# Antibody Fv mutations at the interface with a DUF982 protein

The target is a DUF982 domain-containing protein from Chelativorans.

Target sequence: MKEKRWSEKVSVQGEGDIIFDIVSVRQAAEFLILHWPEAHSGSWKHVHAQTACLDVLEGKRDAEDARRAFLEAAEEAGILSS

Starting Fv, numbered sequentially along each chain: VH: EVQLVESGGGLVQPKGSLKLSCAASGFTFSLYEMNWVRQAPGKGLEWVARIRIEAKNYVTYYADSVKDRFTISRDDSQSMLYLQMNNLKTEDTAMYYCVRIDLAYWGQGTSVTVSS VL: DIQMTQSPASLSASVGETVTITCRASGNIGNDVAWFQQKQGKSPQLLVYNADYLMDGVPSRFSGSGSGTQYSLKINSLQPEDFGSYYCQHLSESSVTFGGGTKLEIK

Predicted starting complex, target first:
């Protein structure tokens, strides 16, 4: 399965202080769907990031657009890691 | 391109039943949560129901106005969304839209009229 | 459940004018607000999400703003194609709530 890698990794904090290094659109989509913090699930930025990533995997959107959407959703959720 | 095509609307008597269908194409339907939204003649938009994907166990949500009367369902193998409407009331008269989770893609709608 | 109170219910304006439509939420909704345009006989179109993010292809004369419980859609330099109905909308994990709508008529 193709990963659709993007330019720079995005590090996000999951459950239990586990850090995930997201390097591809597929990894981002899985994190958005399966590992998103419940307190921030279903927001507009979360929904947009999910659909942006899915659109990339279907060849309909640029990977860097999805990366930007993912960053914005992760910032809103307070899970970005330096 | 993304297309959503609703069907199954019509004229029905109060307390009757009707099942709406929505055929999806141009995207991988099974990966997207879906909604039904309705609009009574001359009135505003009203959300009706939402269904999640397999990874989220197909969990469903309903507006209070339709809860226990309407059932949203999906068939991912056929890329179809459904709305089973039971015990219909005159206030259910509306255009019914099939809408993707991001609310950026809407079908053209199918008309339901509940009248005696 | 969050209720969205939209005002005005109708608005008449001339081409070239600037108009503002307001939506008030019954509680703090954290910018989870979108704006839709619906032309007569057509399906709604998403213009703005997350309070102030413009959808691709939407003219820059449209802008969203607000925070907390009060949000606005502004249309600068109205064009003939801008008339129709406008709806604010709140999105949550379990529900979708629309405002009552504003009918914008070009004078």
């Amino acid at each position: 399965m193709k990963e659709k890698r993007w330019s720079e990794k995005v590090s996000v904090q999951g459950e239990g202080d586990i850090i995930f290094d997201i390097v591809s659109v597929r990894q981002a989509a899985e994190f958005l769907i399966l590992h998103w913090p419940e307190a921030h699930s279903g927001s507009w930025k979360h929904v947009h990031a999910q659909t942006a990533c899915l659109d990339v995997l279907e060849g309909k959107r640029d990977a860097e657009d999805a990366r930007r959407a993912f960053l914005e959703a992760a910032e809103e959720a307070g899970i970005l890691s330096s | 391109e993304v297309q959503l095509v609703e069907s199954g609307g019509g004229l029905v008597q109060p307390k009757g039943s009707l099942k709406l269908s929505c055929a999806a194409s141009g995207f991988t339907f099974s990966l997207y949560e879906m909604n039904w939204v309705r609009q009574a003649p001359g009135k505003g938009l009203e959300w009706v129901a939402r269904i999640r994907i397999e990874a989220k166990n197909y969990v469903t949500y309903y507006a209070d106005s339709v809860k226990d009367r309407f059932t949203i369902s999906r068939d991912d193998s056929q890329s179809m969304l459904y709305l089973q409407m039971n015990n219909l009331k005159t206030e259910d008269t509306a255009m019914y839209y099939c809408v993707r989770i991001d609310l950026a893609y809407w079908g053209q709608g199918t008309s339901v009229t509940v009248s005696s | 459940d969050i209720q969205m109170t939209q005002s005005p219910a109708s608005l008449s304006a001339s081409v070239g004018e600037t108009v503002t439509i307001t939506c008030r939420a019954s509680g703090n909704i954290g910018n989870d607000v979108a704006w839709f345009q619906q032309k007569q006989g057509k399906s709604p179109q998403l213009l703005v999400y997350n309070a102030d993010y413009l959808m691709d292809g939407v003219p820059s004369r449209f802008s969203g703003s607000g925070s907390g419980t009060q949000y606005s859609l502004k249309i600068n330099s109205l064009q003939p194609e801008d008339f129709g109905s406008y709806y604010c909308q709140h999105l949550s994990e379990s529900s979708v709530t629309f405002g009552g709508g504003t009918k914008l008529e070009i004078k």

All structures and binding effects described here are computed and, however plausible, have not been measured.

## Target Trp44 and its surroundings

Round 1 combines heavy Thr28Lys with light Tyr49Asn. Heavy Thr28 hydrogen-bonds to target Glu58 through its backbone and side chain, while the framework residue light Tyr49 lies against target Trp44 and His48 and hydrogen-bonds to the latter. Introducing the pair gives a large decline in predicted binding, and the starting design remains the parent sequence. The variant cannot be placed reliably on the target. Either mutation could remove an important anchor, and their effects are not separable.

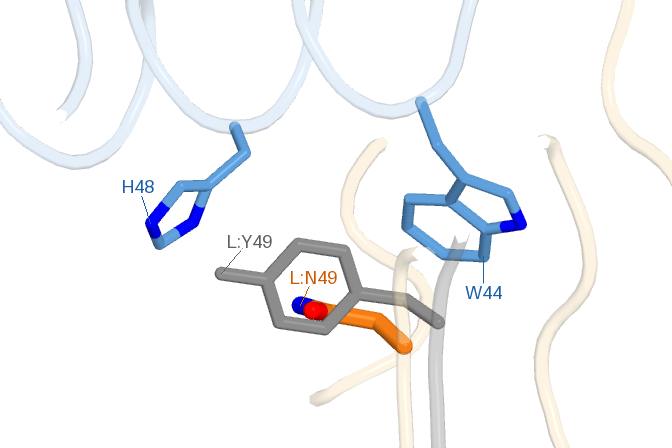
Light Tyr49Asn, with the old side chain in gray, the new one in orange, and target Trp44 and His48 in blue. Dashes in these pictures mark polar contacts in a single prediction; the discussion ignores those that don't recur across predictions.

Round 2 makes light Gln89Phe in CDR-L3, where the glutamine both touches and hydrogen-bonds to target Trp44. Taken on its own, the mutation appears to disfavor modelled binding. Phenylalanine still meets Trp44, but the hydrogen bond disappears, and heavy Leu103 and light Ala34 lose contact with the tryptophan. The larger ring probably distorts a closely fitted pocket.

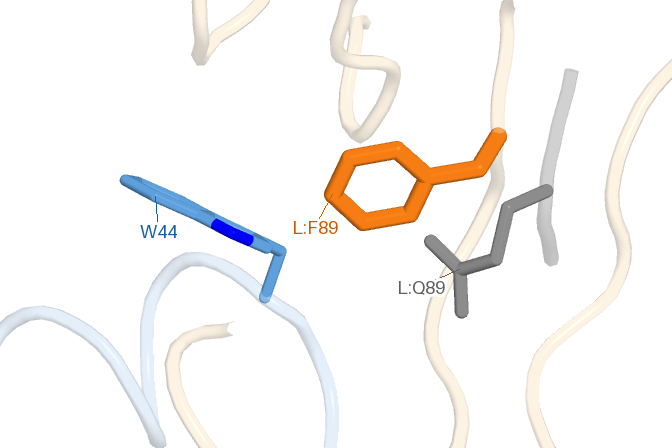
Light Gln89Phe beside target Trp44.

Round 3 pairs heavy Leu103Pro in CDR-H3 with light Tyr53Arg in CDR-L2. The leucine contacts target Trp44, and the tyrosine rests against target Lys45 and Glu72. The pair is unfavorable for predicted binding. The Fv docks differently: heavy Pro103 still touches Trp44, but light Arg53 now meets target Thr51 and forms a salt bridge with target Asp55. Proline may constrain its loop, or arginine may draw the Fv into a poorer orientation.

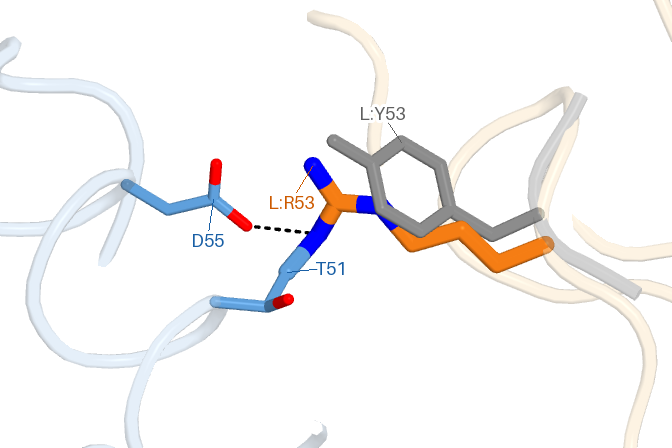
Light Tyr53Arg near target Thr51 and Asp55, with the old binder superimposed on the new pose.

Round 4 tests light Glu93Phe in CDR-L3. The glutamate touches target Ser41 and lies near the like charge of target Glu38. Introducing phenylalanine gives essentially no shift in computed binding, and it is not kept. The Ser41 contact persists and the like-charge pairing disappears, suggesting that any repulsion here costs little.

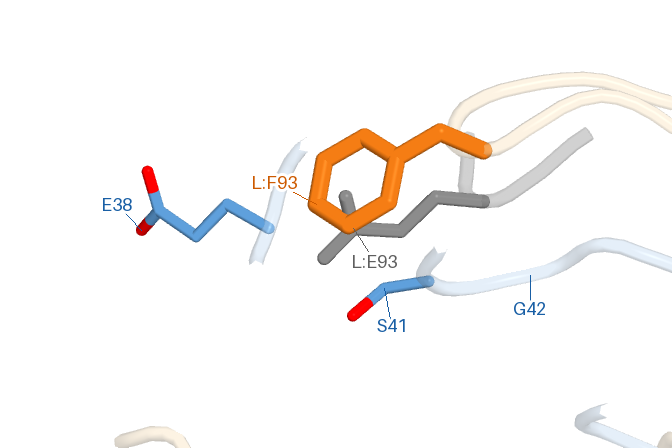
Light Glu93Phe with target Glu38, Ser41 and Gly42.

Round 5 makes light Leu91Ala, replacing a CDR-L3 side chain that sits against target Trp44 and Val47. By itself, this appears to weaken predicted binding. Alanine only grazes target Gly42 and Ser43, and light Asn50 also loses its Trp44 contact. A methyl group is probably too small to cover this hydrophobic surface.

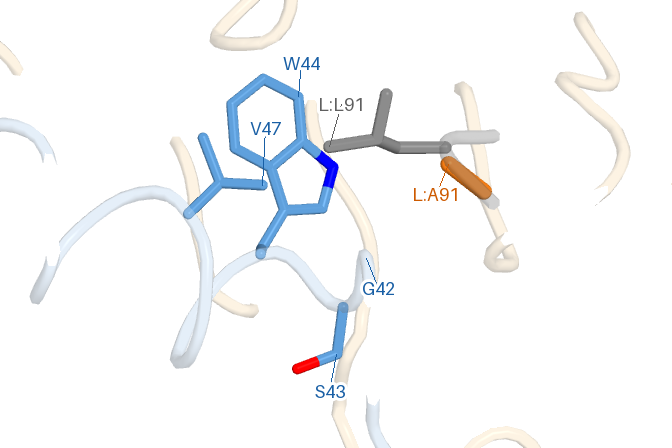
Light Leu91Ala with target Gly42, Ser43, Trp44 and Val47.

## The light-chain CDRs and CDR-H3

Round 6 tests light Asp32Asn in CDR-L1. The aspartate contacts target Ser43, hydrogen-bonds to the backbone of target Trp44 and sits close to target Glu76. The mutation is favorable for predicted binding and enters the parent sequence. Asparagine preserves the Ser43 contact and the hydrogen bond with nearly the same shape but no charge, so relief of repulsion from Glu76 is the likely reason.

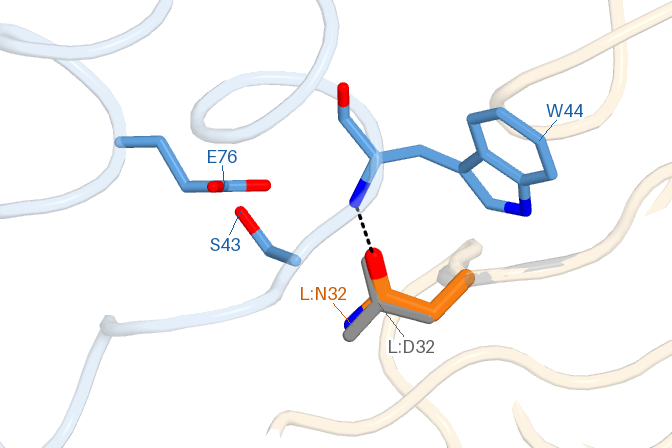
Light Asp32Asn with target Ser43, Trp44 and Glu76.

Round 7 makes heavy Asp102Met in CDR-H3, where the aspartate touches target Thr51. Introducing methionine brings a decline in modelled binding. It spreads across target Trp44, Val47, His48 and Thr51, while target Asp55 gains a hydrogen bond from heavy Tyr32 and a salt bridge from heavy Arg100. However, heavy Tyr32 leaves Thr51, heavy Leu103 leaves Trp44, and heavy Lys56 loses its hydrogen bond to the backbone of target Ile33. The displaced interactions may be worth more than the added ones.

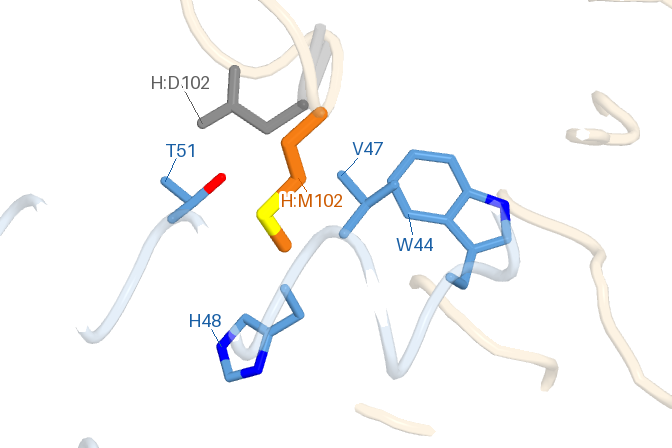
Heavy Asp102Met with target Trp44, Val47, His48 and Thr51.

Round 8 tests light Asn50Phe in CDR-L2, where the asparagine lies against target Trp44 and Lys45. Taken alone, the mutation appears to disfavor predicted binding strongly. Phenylalanine touches the same residues, so the contacts do not explain the loss, although the ring may be too bulky for the site.

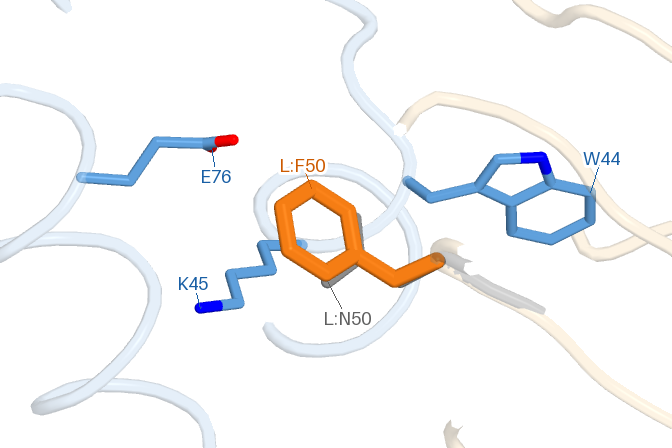
Light Asn50Phe with target Trp44, Lys45 and Glu76.

Round 9 combines light Gly30Lys in CDR-L1 with light Glu93Gln. The glycine just brushes target Glu76, and the glutamate contacts target Ser41. The combination is favorable for computed binding, and both mutations join the parent sequence. Light Gln93 touches target Ser41 and Gly42 and hydrogen-bonds to the Gly42 backbone, whereas light Lys30 finds no lasting partner. The new bond could help, as could a more positive charge near acidic target residues, but this round cannot assign the credit.

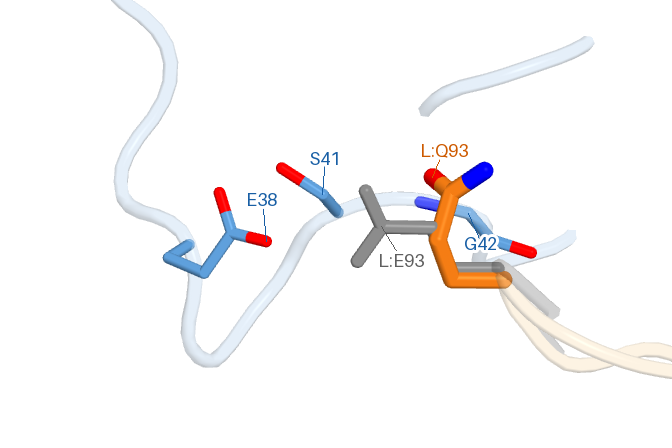
Light Glu93Gln with target Glu38, Ser41 and Gly42.

Round 10 makes light Gln93Leu, replacing the amide that meets target Ser41 and bonds to target Gly42. Introducing leucine leaves predicted binding about the same, and glutamine is retained. Leucine touches both residues without the hydrogen bond, which suggests that the bond contributes little.

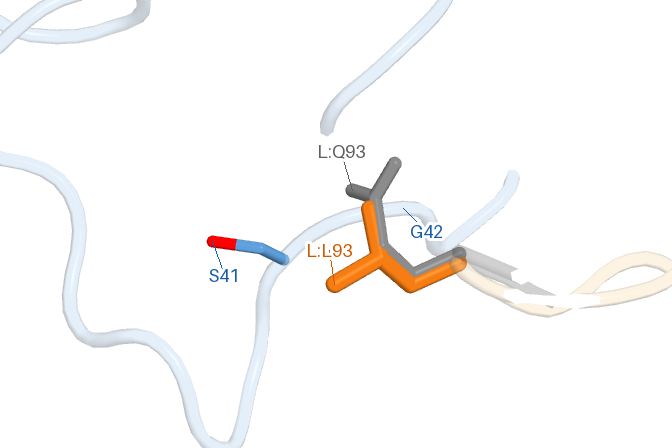
Light Gln93Leu beside target Ser41 and Gly42.

Round 11 pairs light Ala34Arg in CDR-L1 with light Tyr53Leu. The alanine sits against target Trp44. The tyrosine contacts target Lys45 and Glu72 and, in the current parent sequence, also hydrogen-bonds to Glu72. Taken together, the mutations appear to disfavor modelled binding severely. No dependable bound arrangement emerges. A long, charged arginine crowding the Trp44 pocket is a plausible cause, though it is not tested alone.

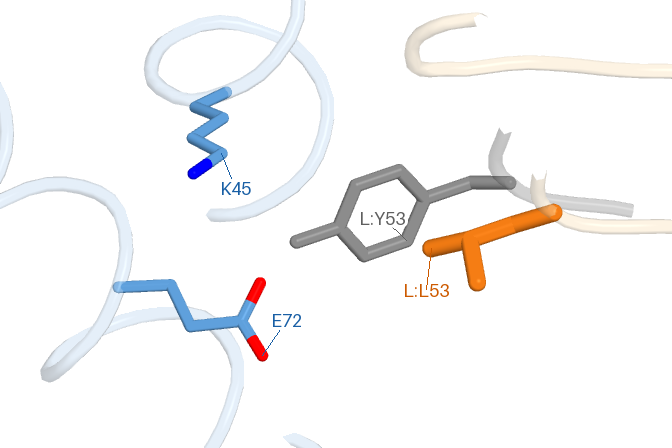
Light Tyr53Leu near target Lys45 and Glu72, with the variant superimposed on the earlier design's pose.

Round 12 tests light Tyr53Met, again replacing the ring that engages target Lys45 and Glu72. The mutation is roughly neutral for predicted binding and is not adopted. Methionine retains only a glancing contact with Glu72. The tyrosine's interactions therefore seem dispensable, which adds to the suspicion on light Arg34 in the previous round.

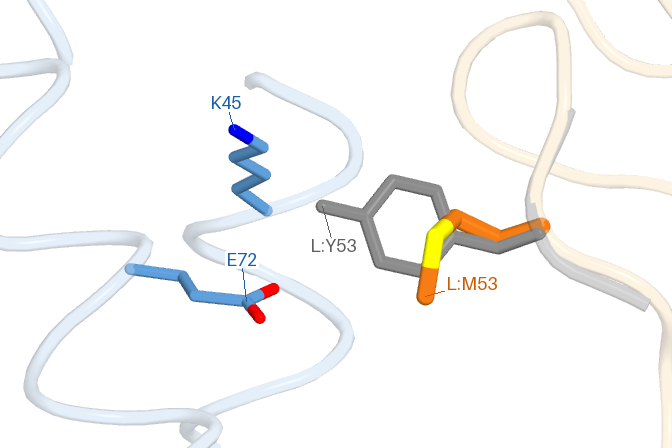
Light Tyr53Met beside target Lys45 and Glu72.

## CDR-H1 and the light-chain contacts across the site

Round 13 makes heavy Tyr32Arg in CDR-H1, where the tyrosine rests on target Thr51 and Leu54. Introducing arginine gives an improvement in predicted binding, and it enters the parent sequence. Arginine gives up Thr51 but keeps Leu54 and forms salt bridges with target Asp55 and Glu58. It probably suits this helix face because its aliphatic stem can cover the leucine while its charged tip reaches the neighboring acids.

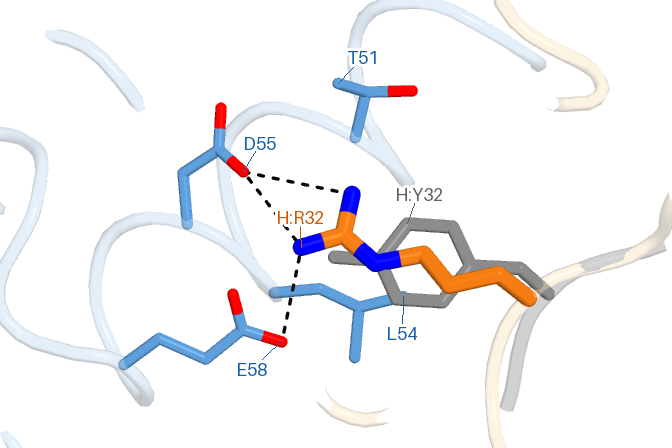
Heavy Tyr32Arg with target Thr51, Leu54, Asp55 and Glu58.

Round 14 tests heavy Leu31Trp at the adjacent position, which also contacts target Leu54. On its own, the mutation appears neutral for computed binding and is not kept. Tryptophan reaches target Met1, Leu54, Leu57 and Glu58, and heavy Arg100 gains a salt bridge to target Asp55, but heavy Lys56 loses its hydrogen bond to target Ile33. These changes may offset one another.

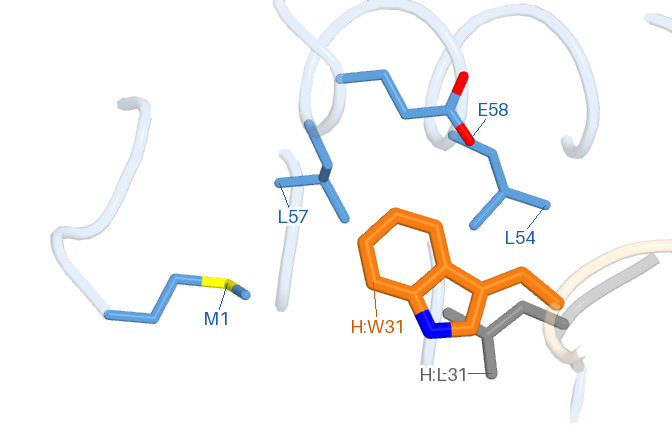
Heavy Leu31Trp with target Met1, Leu54, Leu57 and Glu58.

Round 15 combines heavy Arg32Asn with light Tyr53Asp. The arginine engages target Leu54, Asp55 and Glu58, and the tyrosine engages target Lys45 and Glu72. The pair is unfavorable for predicted binding. Heavy Asn32 loses the salt bridges and only skims target Thr51 and Leu54, while light Asp53 places a negative charge near Glu72. Packing is also lost between heavy Ile53 and target Ile33, and between light Gln89 and target Trp44. Poorer charge matching at either mutated site could be responsible.

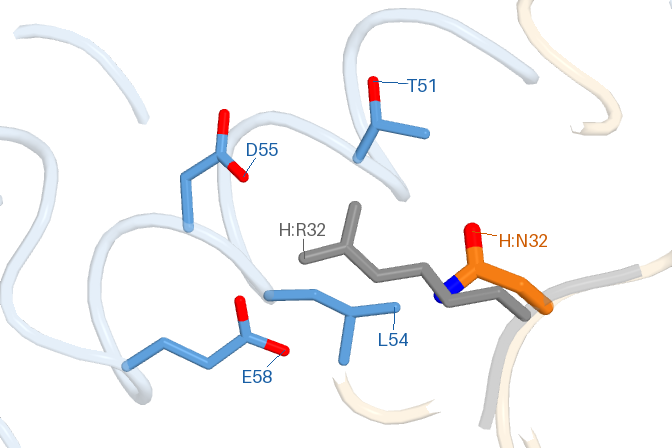
Heavy Arg32Asn with target Thr51, Leu54, Asp55 and Glu58.

Round 16 pairs heavy Thr28Ser with light Leu91Ile. The threonine hydrogen-bonds to target Glu58, and the leucine covers target Trp44 and Val47. Introducing both produces no clear shift in modelled binding, so the parent sequence stands. Serine preserves the bonds to Glu58, and isoleucine keeps Trp44 while losing Val47. A hydroxyl at the first site and a bulky aliphatic group at the second seem sufficient.

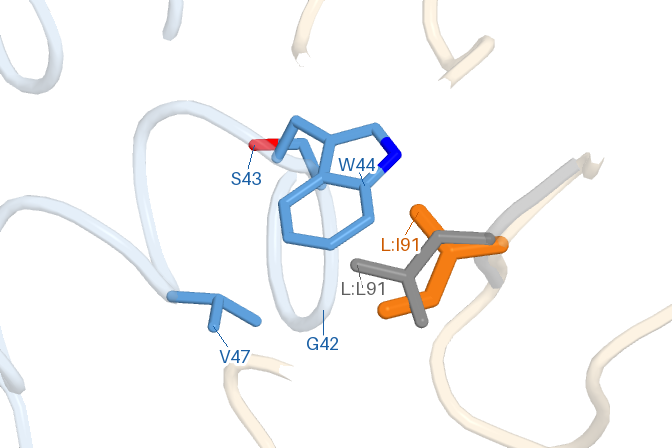
Light Leu91Ile with target Gly42, Ser43, Trp44 and Val47.

Round 17 makes light Gln93Glu, restoring the starting residue where glutamine touches target Ser41 and Gly42 and bonds to the Gly42 backbone. Taken on its own, the reversion appears neutral for predicted binding and is not carried forward. Glutamate keeps Ser41, loses Gly42 and again lies near target Glu38. This points to light Gly30Lys as the likelier source of the gain in round 9, perhaps through longer-range attraction to target Glu76, since no stable contact explains it.

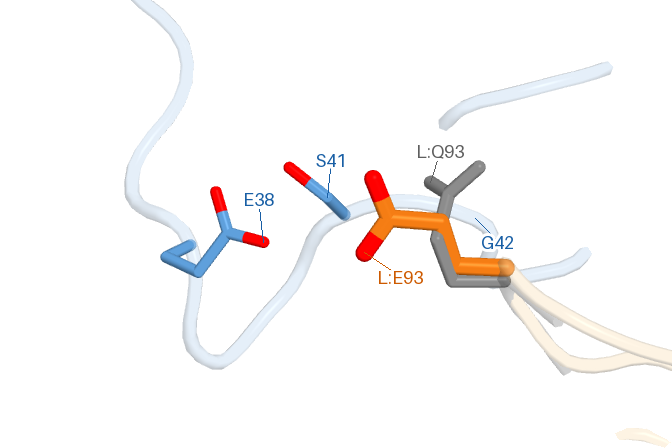
Light Gln93Glu with target Glu38, Ser41 and Gly42.

## The interface as a whole

The best design carries heavy Tyr32Arg and light Gly30Lys, Asp32Asn and Glu93Gln. Its predicted binding is far better than that of the starting Fv, and its interface is modelled with confidence.

Final Fv: VH: EVQLVESGGGLVQPKGSLKLSCAASGFTFSLREMNWVRQAPGKGLEWVARIRIEAKNYVTYYADSVKDRFTISRDDSQSMLYLQMNNLKTEDTAMYYCVRIDLAYWGQGTSVTVSS VL: DIQMTQSPASLSASVGETVTITCRASGNIKNNVAWFQQKQGKSPQLLVYNADYLMDGVPSRFSGSGSGTQYSLKINSLQPEDFGSYYCQHLSQSSVTFGGGTKLEIK

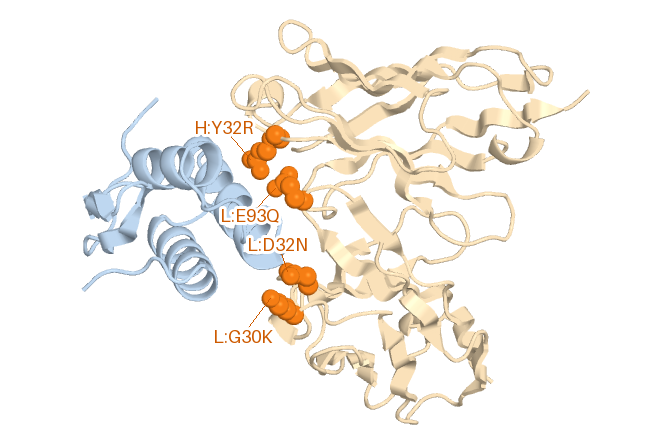
The final complex, with the target in pale blue, the binder in pale orange and the side chains that differ from the start as orange spheres.

The predictions favor a close fit around target Trp44, supplied by heavy Leu103 and light Ala34, Leu46, Tyr49, Asn50, Gln89 and Leu91. This pocket prefers the existing amides to phenylalanine at light 50 and 89, and leucine or isoleucine to alanine at light 91. Keeping light Ala34 small, light Tyr49 aromatic and heavy Leu103 unchanged also looks prudent, although that evidence comes from paired mutations.

Around the pocket, the predictions favor side chains that complement the target's acids: arginine at heavy 32 for target Asp55 and Glu58, a small hydroxyl residue at heavy 28 for Glu58, and a neutral amide at light 32 near target Glu76, probably helped by lysine at light 30. Light 93 accepts varied chemistry, and light 53 tolerates methionine and heavy 31 tryptophan, without gain.

The changes to avoid are those that crowd or hollow out the Trp44 pocket, or that put negative charge beside target Glu76 and possibly Glu72. The predictions also give no reward for wider contact when it displaces existing interactions, as methionine does at heavy 102.